# Side-chain substitutions in a minibinder against a DpnD/PcfM-like protein

A surface that mixes aliphatic and aromatic side chains with polar and charged ones poses a problem of balance: a binder must cover the hydrophobic parts without crowding them or leaving buried polar groups unpaired. Here that surface belongs to a DpnD/PcfM-like C-terminal domain-containing protein from Neisseriaceae, and an 80-residue minibinder meets it with two helices.

Target sequence: MAFFEIEIREVLSRNVIVEAENLSDALHVAKEKYDREEIILDADDLSSQDFFPVNSLISKIALPDEYMEHLKSVVDYLEADEQKDYEIHGFPKKHIFHSVLILKNIVEMYK

Starting binder: HRPGGRRGRREERREEREERERAKIILRRAIAVFLVIYNQGDLDYARQLQRAIADLARYAYGESEEAERFIRDFRRRYPV

All structures and changes in binding described here are predictions, not measurements. Each step modifies the reference, meaning the best design so far, and is compared with it. Target residues are labelled as such, and all others belong to the binder.

## Step 1: Ala23→Leu/Arg51→Lys

Predicted binding is reduced, and the start remains the reference. Ala23, in the first helix, only grazes target Tyr77, while Arg51, in the second, forms a salt bridge with target Asp50. Leucine may crowd its site or lysine may pair less well, but the variant cannot be placed reliably enough to tell.

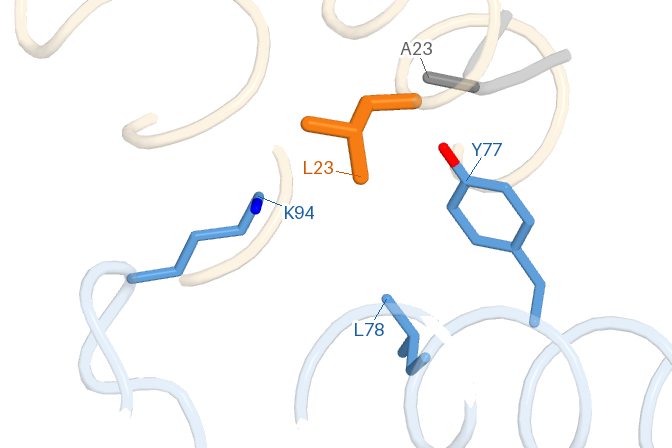
Ala23→Leu beside target Tyr77, Leu78 and Lys94, with the old side chain gray, the new one orange and target residues blue. Dashes in these pictures mark polar contacts in a single prediction; the text goes by what most predictions agree on, which may be fewer bonds.

## Step 2: Glu19→Phe/Ala23→Glu/Arg51→Tyr

The calculation disfavors this trio and leaves its binding geometry uncertain. Aromatic rings cannot keep the salt bridges from Glu19 to target Lys84 and from Arg51 to target Asp50. That cost may outweigh relieving the repulsion between Glu19 and target Asp81.

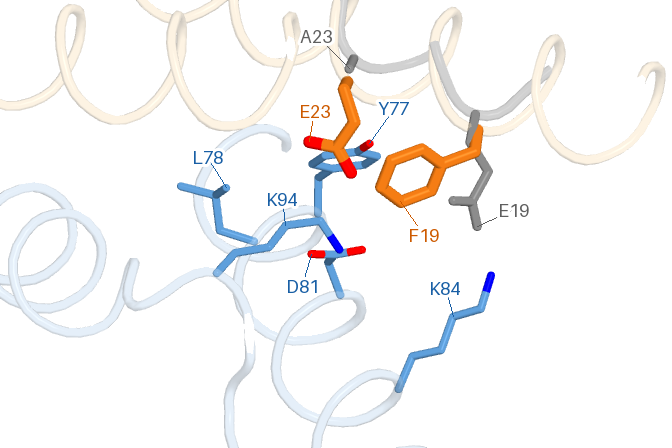
Glu19→Phe/Ala23→Glu, overlaid on the reference pose near target Tyr77, Asp81 and Lys84.

## Step 3: Arg29→Ala/Leu49→Ala

The predicted loss is large, and no dependable complex emerges. In the reference, Arg29 lies against target His70 and hydrogen-bonds to target Ser73, while Leu49 skims target Ile102, Leu103 and Ile106. Alanine presumably lacks the reach for either role.

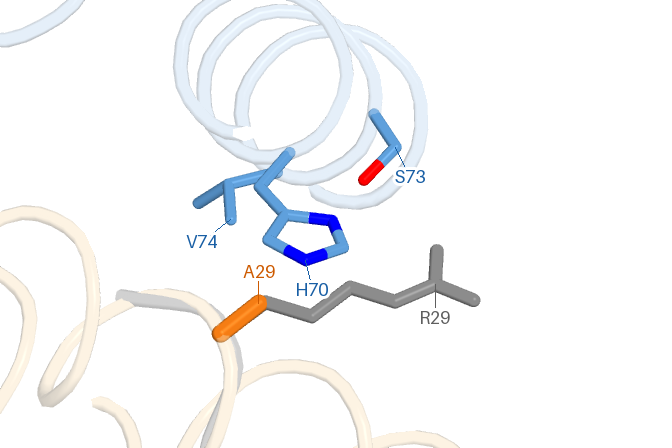
Arg29→Ala, overlaid on the reference pose near target His70, Ser73 and Val74.

## Step 4: Gln48→Phe/Tyr59→Lys

Predicted binding improves, and this variant becomes the reference. Lys59 keeps tyrosine's contact with target Tyr77 and replaces its hydrogen bond to target Asp81 with a salt bridge, a natural match for a carboxylate. Phe48 meets target Ser99 and Ile102, where glutamine meets target Phe52 and Ile102. The binder also shifts, leaving target Tyr110 and gaining a hydrogen bond from Gln40 to the backbone of target Ala62, so the credit cannot be assigned to one contact.

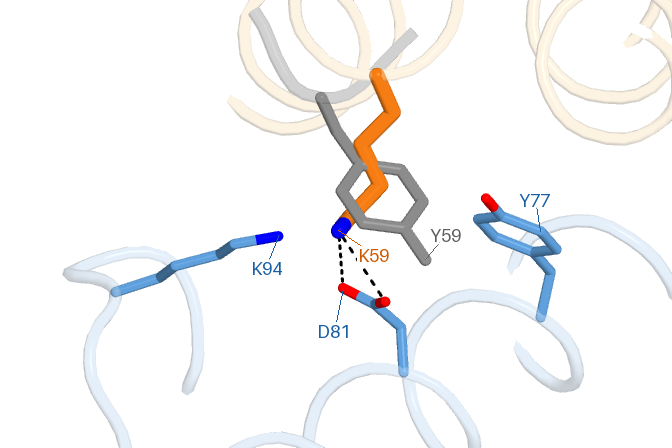
Tyr59→Lys near target Tyr77, Asp81 and Lys94, with the old binder overlaid on the new pose.

## Step 5: Arg22→Glu/Arg29→Ala/Gln40→Asn

This variant ranks far worse and has no trustworthy placement. It puts at risk the contacts of Arg22 with target Tyr77, Arg29 with target His70 and Ser73, and Gln40 with target Ala62. Removing Arg29 again accompanies a large loss, which suggests that it matters.

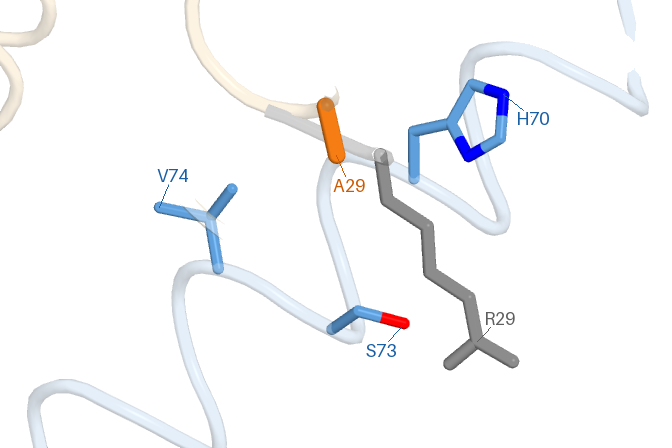
Arg29→Ala beside target His70, Ser73 and Val74.

## Step 6: Ala23→Gln/Ala30→Glu

Predicted binding is sharply reduced, with the new geometry unresolved. Ala30 rests on target Val74, so glutamate probably forces a charge against hydrophobic surface. Added bulk at position 23, beside target Tyr77, may also contribute.

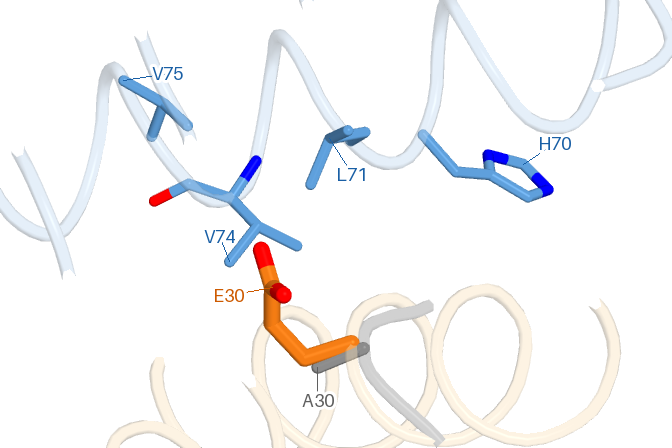
Ala30→Glu, overlaid on the reference pose near target His70, Leu71 and Val74.

## Step 7: Tyr45→Trp/Lys59→Trp

The two tryptophans are strongly disfavored by the calculation. Tyr45 sits among target Ile58, Ile61, Ile102 and Ile106, where a larger ring may fit poorly, and Trp59 cannot form a salt bridge with target Asp81. Without a reliable model of the variant, both explanations are tentative.

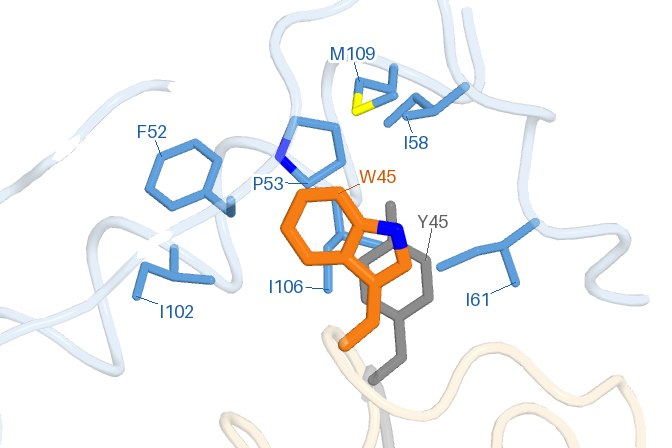
Tyr45→Trp among target Ile58, Ile61, Ile102 and Ile106.

## Step 8: Lys24→Arg/Asp55→Tyr

Predicted binding is essentially unchanged, so the reference stays. Asp55 pairs with target Lys94 but lies near the like charge of target Asp81. Tyrosine gives up the pairing, hydrogen-bonds to that aspartate and reaches target Leu78, while Lys59 loses some packing. These effects may cancel. Position 24 makes no lasting contact.

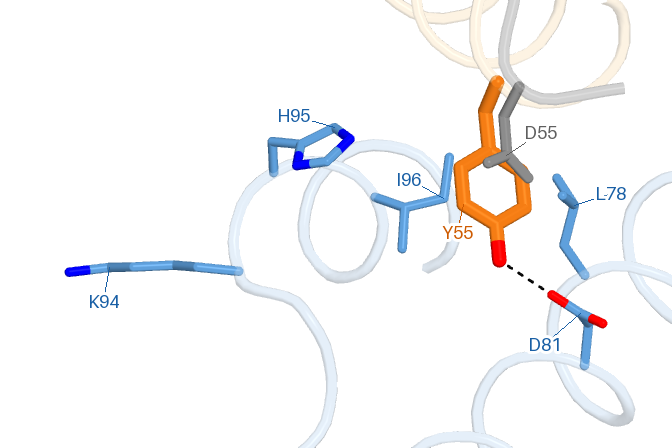
Asp55→Tyr near target Leu78, Asp81, Lys94 and Ile96.

## Step 9: Asp42→Glu/Asp44→Phe

The result is a predicted gain, and both substitutions are carried forward. Asp44 has no stable partner, whereas Phe44 covers target Val54, Ser56, Leu57 and Ile102. Loop position 42 touches target Ile61 with either acid. Added hydrophobic burial is a plausible cause, although the two changes are not separated.

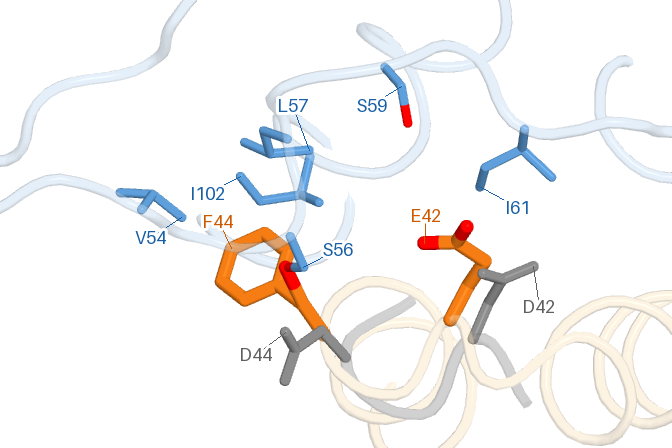
Asp42→Glu/Asp44→Phe near target Val54, Leu57, Ile61 and Ile102.

## Step 10: Arg29→Asn/Ile37→Val/Tyr45→Trp

This combination ranks worse. Asn29 keeps arginine's partners, but the shorter Val37 nearly loses target Leu63. Trp45 reaches target Leu71, Leu103 and Val107 as the binder shifts, and both it and Phe44 let go of target Ile102. The larger ring may gain its contacts at the expense of the surrounding fit.

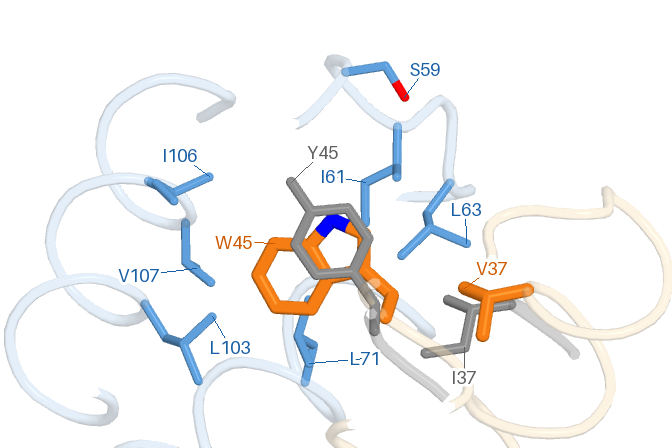
Ile37→Val/Tyr45→Trp near target Ile61, Leu63, Leu71 and Ile106.

## Step 11: Phe48→Gln/Asp55→Val/Ser64→Thr

The calculation favors this set, which becomes the reference. The restored Gln48 keeps phenylalanine's neighbors, adds a hydrogen bond to target Ser99 and touches target Leu103. Val55 stays against target Ile96 without placing a negative charge near target Asp81. Either change could help, while position 64 has no persistent target contact.

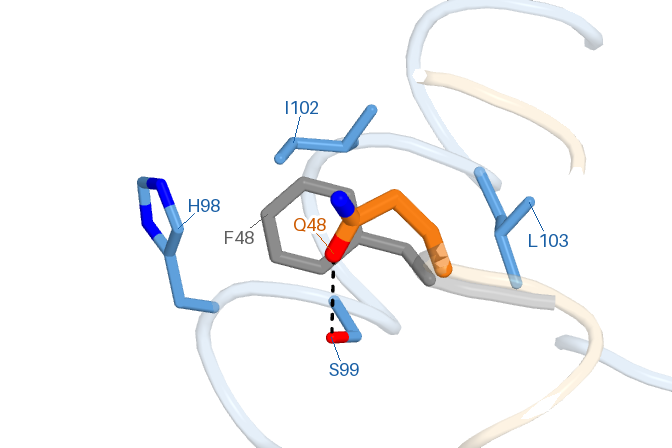
Phe48→Gln beside target Ser99, Ile102 and Leu103.

## Step 12: Ala32→Val/Phe44→Gly

The ranking is about level, and neither substitution is kept. Val32 engages target Tyr67 more fully than alanine, while Gly44 gives up the ring's packing against target Asn55 and Ile102. Either these changes offset each other, or Phe44 matters less than step 9 suggests.

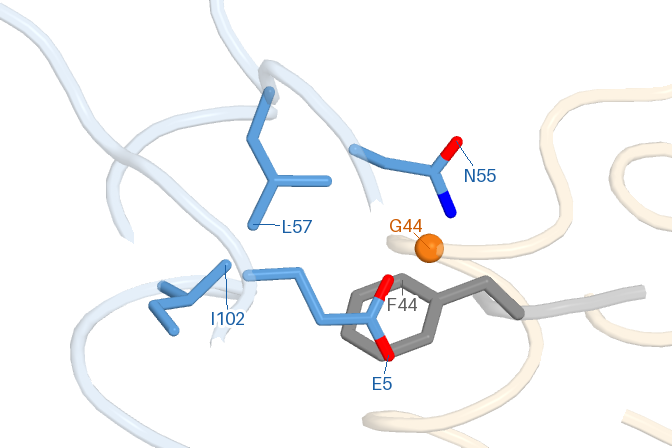
Phe44→Gly near target Asn55, Leu57 and Ile102.

## Step 13: Ala30→Ile/Ala32→Gln/Val33→Ser

A predicted loss follows. Val33 nestles among target Leu63, Tyr67, His70 and Leu71, and serine trades that packing for a hydrogen bond to the backbone of target Tyr67. Gln32 adds another to target His70, and Ile30 stays on target Val74. The new polar bonds seem not to repay the lost hydrophobic contact.

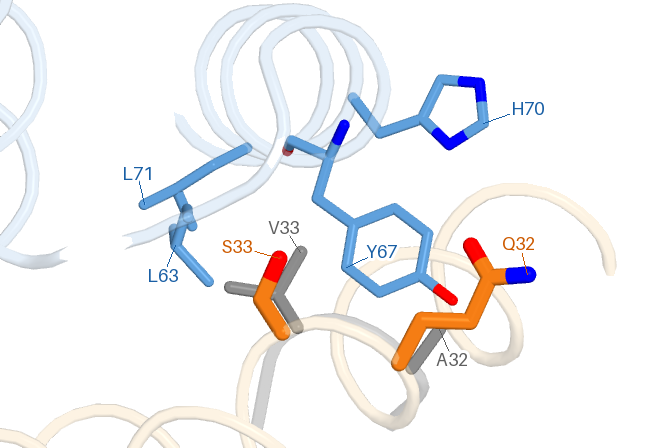
Ala32→Gln/Val33→Ser beside target Leu63, Tyr67, His70 and Leu71.

## Step 14: His1→Phe/Gln40→Ile

Predicted binding holds steady, and the reference stands. Position 1 has no regular partner in either form. Ile40 loses glutamine's hydrogen bond to the backbone of target Ala62, which therefore appears dispensable, perhaps because water can replace it.

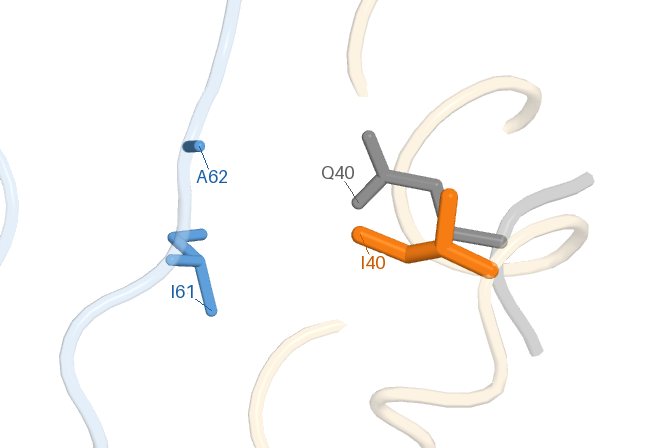
Gln40→Ile near target Ile61 and Ala62.

## Step 15: Glu42→Asn/Tyr45→Ile/Gln48→His

The calculation shows no clear preference, so the reference is retained. Asn42 still touches target Ile61, Ile45 keeps target Ile61 and Ile106, and His48 preserves the hydrogen bond to target Ser99. Each replacement seems to do most of its predecessor's job.

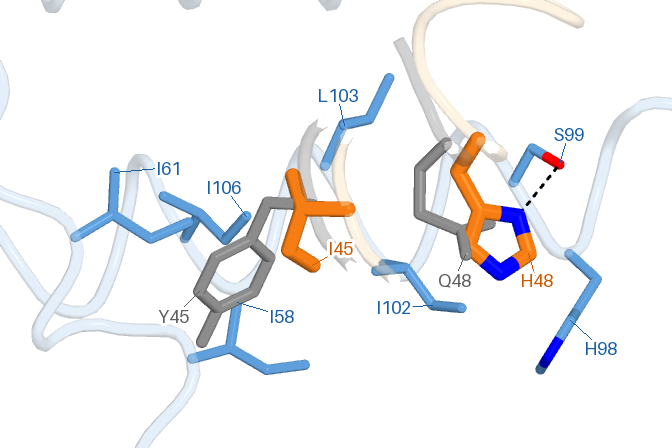
Tyr45→Ile/Gln48→His near target Ile61, Ser99, Ile102 and Ile106.

## Step 16: Ala23→Gly/Ala30→Glu/Phe44→Leu

Predicted binding falls steeply. Glu30 lies against target Val74 in place of alanine, while Gly23 and Leu44 lose contact with the target. Because step 12 tolerates losing the ring at 44, suspicion falls on burying the carboxylate, as in step 6. Glycine may also destabilize the first helix.

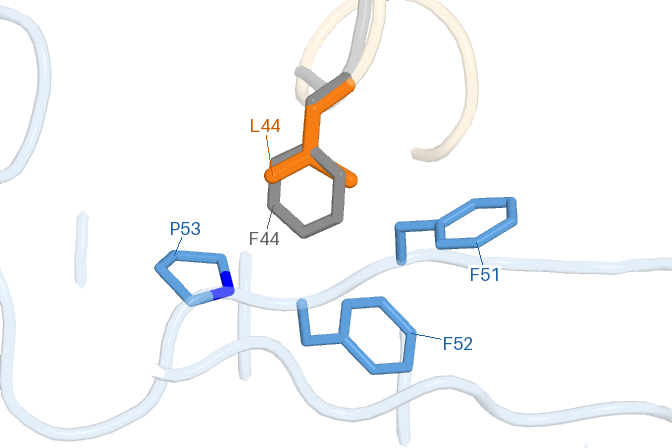
Phe44→Leu near target Phe51, Phe52 and Pro53, with the old binder overlaid on the new pose.

## Step 17: Arg29→Glu/Leu49→Tyr

This pair ranks far worse. Glu29 still meets target His70, but reverses the charge and loses the hydrogen bond to target Ser73. Tyr49 extends beyond leucine's partner, target Leu103, to target Leu71 and Val74, where its bulk and hydroxyl may be poorly accommodated.

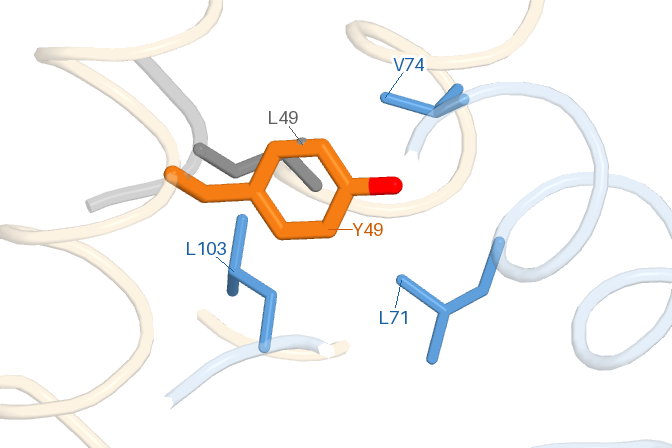
Leu49→Tyr among target Leu71, Val74 and Leu103.

## Step 18: Lys24→Arg/Gln48→Phe/Val55→Tyr

Together these are disfavored by the calculation. Phe48 gains target Phe52 and His98 but loses target Leu103, and it bonds to target Ser99 only through backbone. Tyr55 hydrogen-bonds to target Asp81 while Lys59 loses packing there, as in step 8, suggesting competition for space. Arg24 again finds no partner.

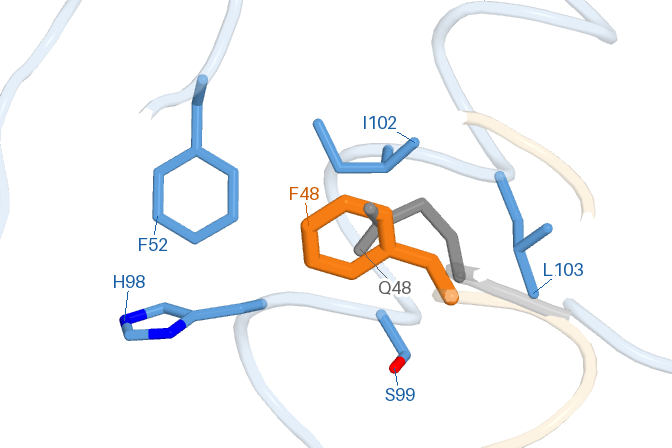
Gln48→Phe near target Phe52, His98, Ser99 and Leu103.

## Step 19: Gln48→Ile/Leu56→Tyr

The outcome is a large predicted loss. Ile48 keeps glutamine's neighbors but lacks its hydrogen bond to target Ser99. Tyr56 retains leucine's contacts with target Tyr77 and Leu78 and bonds to the backbone of target Val74 and Leu78, yet it may be too large or polar for this spot.

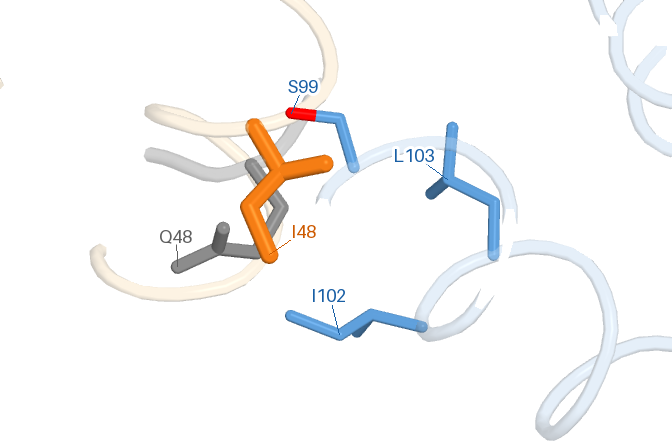
Gln48→Ile beside target Ser99, Ile102 and Leu103.

## The resulting design

The best design is the reference from step 11: HRPGGRRGRREERREEREERERAKIILRRAIAVFLVIYNQGELFYARQLQRAIAVLARKAYGETEEAERFIRDFRRRYPV

It carries Asp42→Glu/Asp44→Phe/Asp55→Val/Tyr59→Lys/Ser64→Thr, ranks far better than the start in predicted binding, and has a confidently modelled interface.

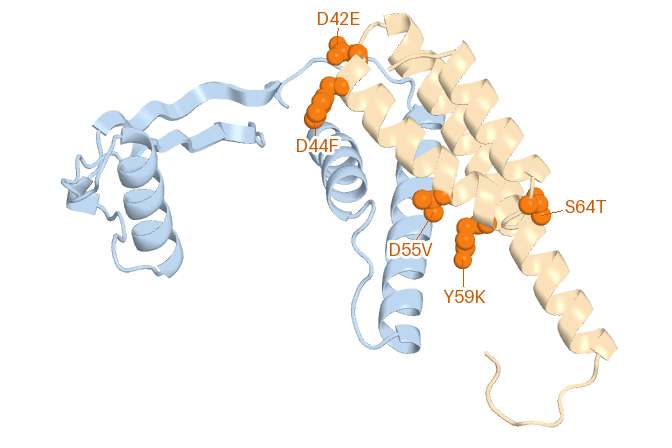
The final complex, with the target pale blue, the binder pale orange and side chains that differ from the start as orange spheres.

## What this target wants from a binder

Every step combines substitutions, so preferences at single positions are inferences. On the first helix, the predictions favor Arg29 against target His70 and Ser73, a small nonpolar Ala30 against target Val74, and a hydrophobic Val33 beside target Tyr67 and Leu71. Ile26 and Val36 extend this face but are not varied.

On the second helix, they favor leucines at 49 and 56, tyrosine or isoleucine at 45, and glutamine or histidine at 48 to hydrogen-bond with target Ser99. Near target Asp81, the preferred pairing is a positive Lys59 with a compact, neutral Val55. Phe44 adds packing but may be replaceable, as are Gln40 and Glu42.

The calculation disfavors designs with glutamate at 30, serine at 33, tryptophan at 45, tyrosine at 49 or 56, or a replacement for Arg29. Side chains that match the size and polarity of their site tend to fare better in these predictions than those that simply touch more of the target.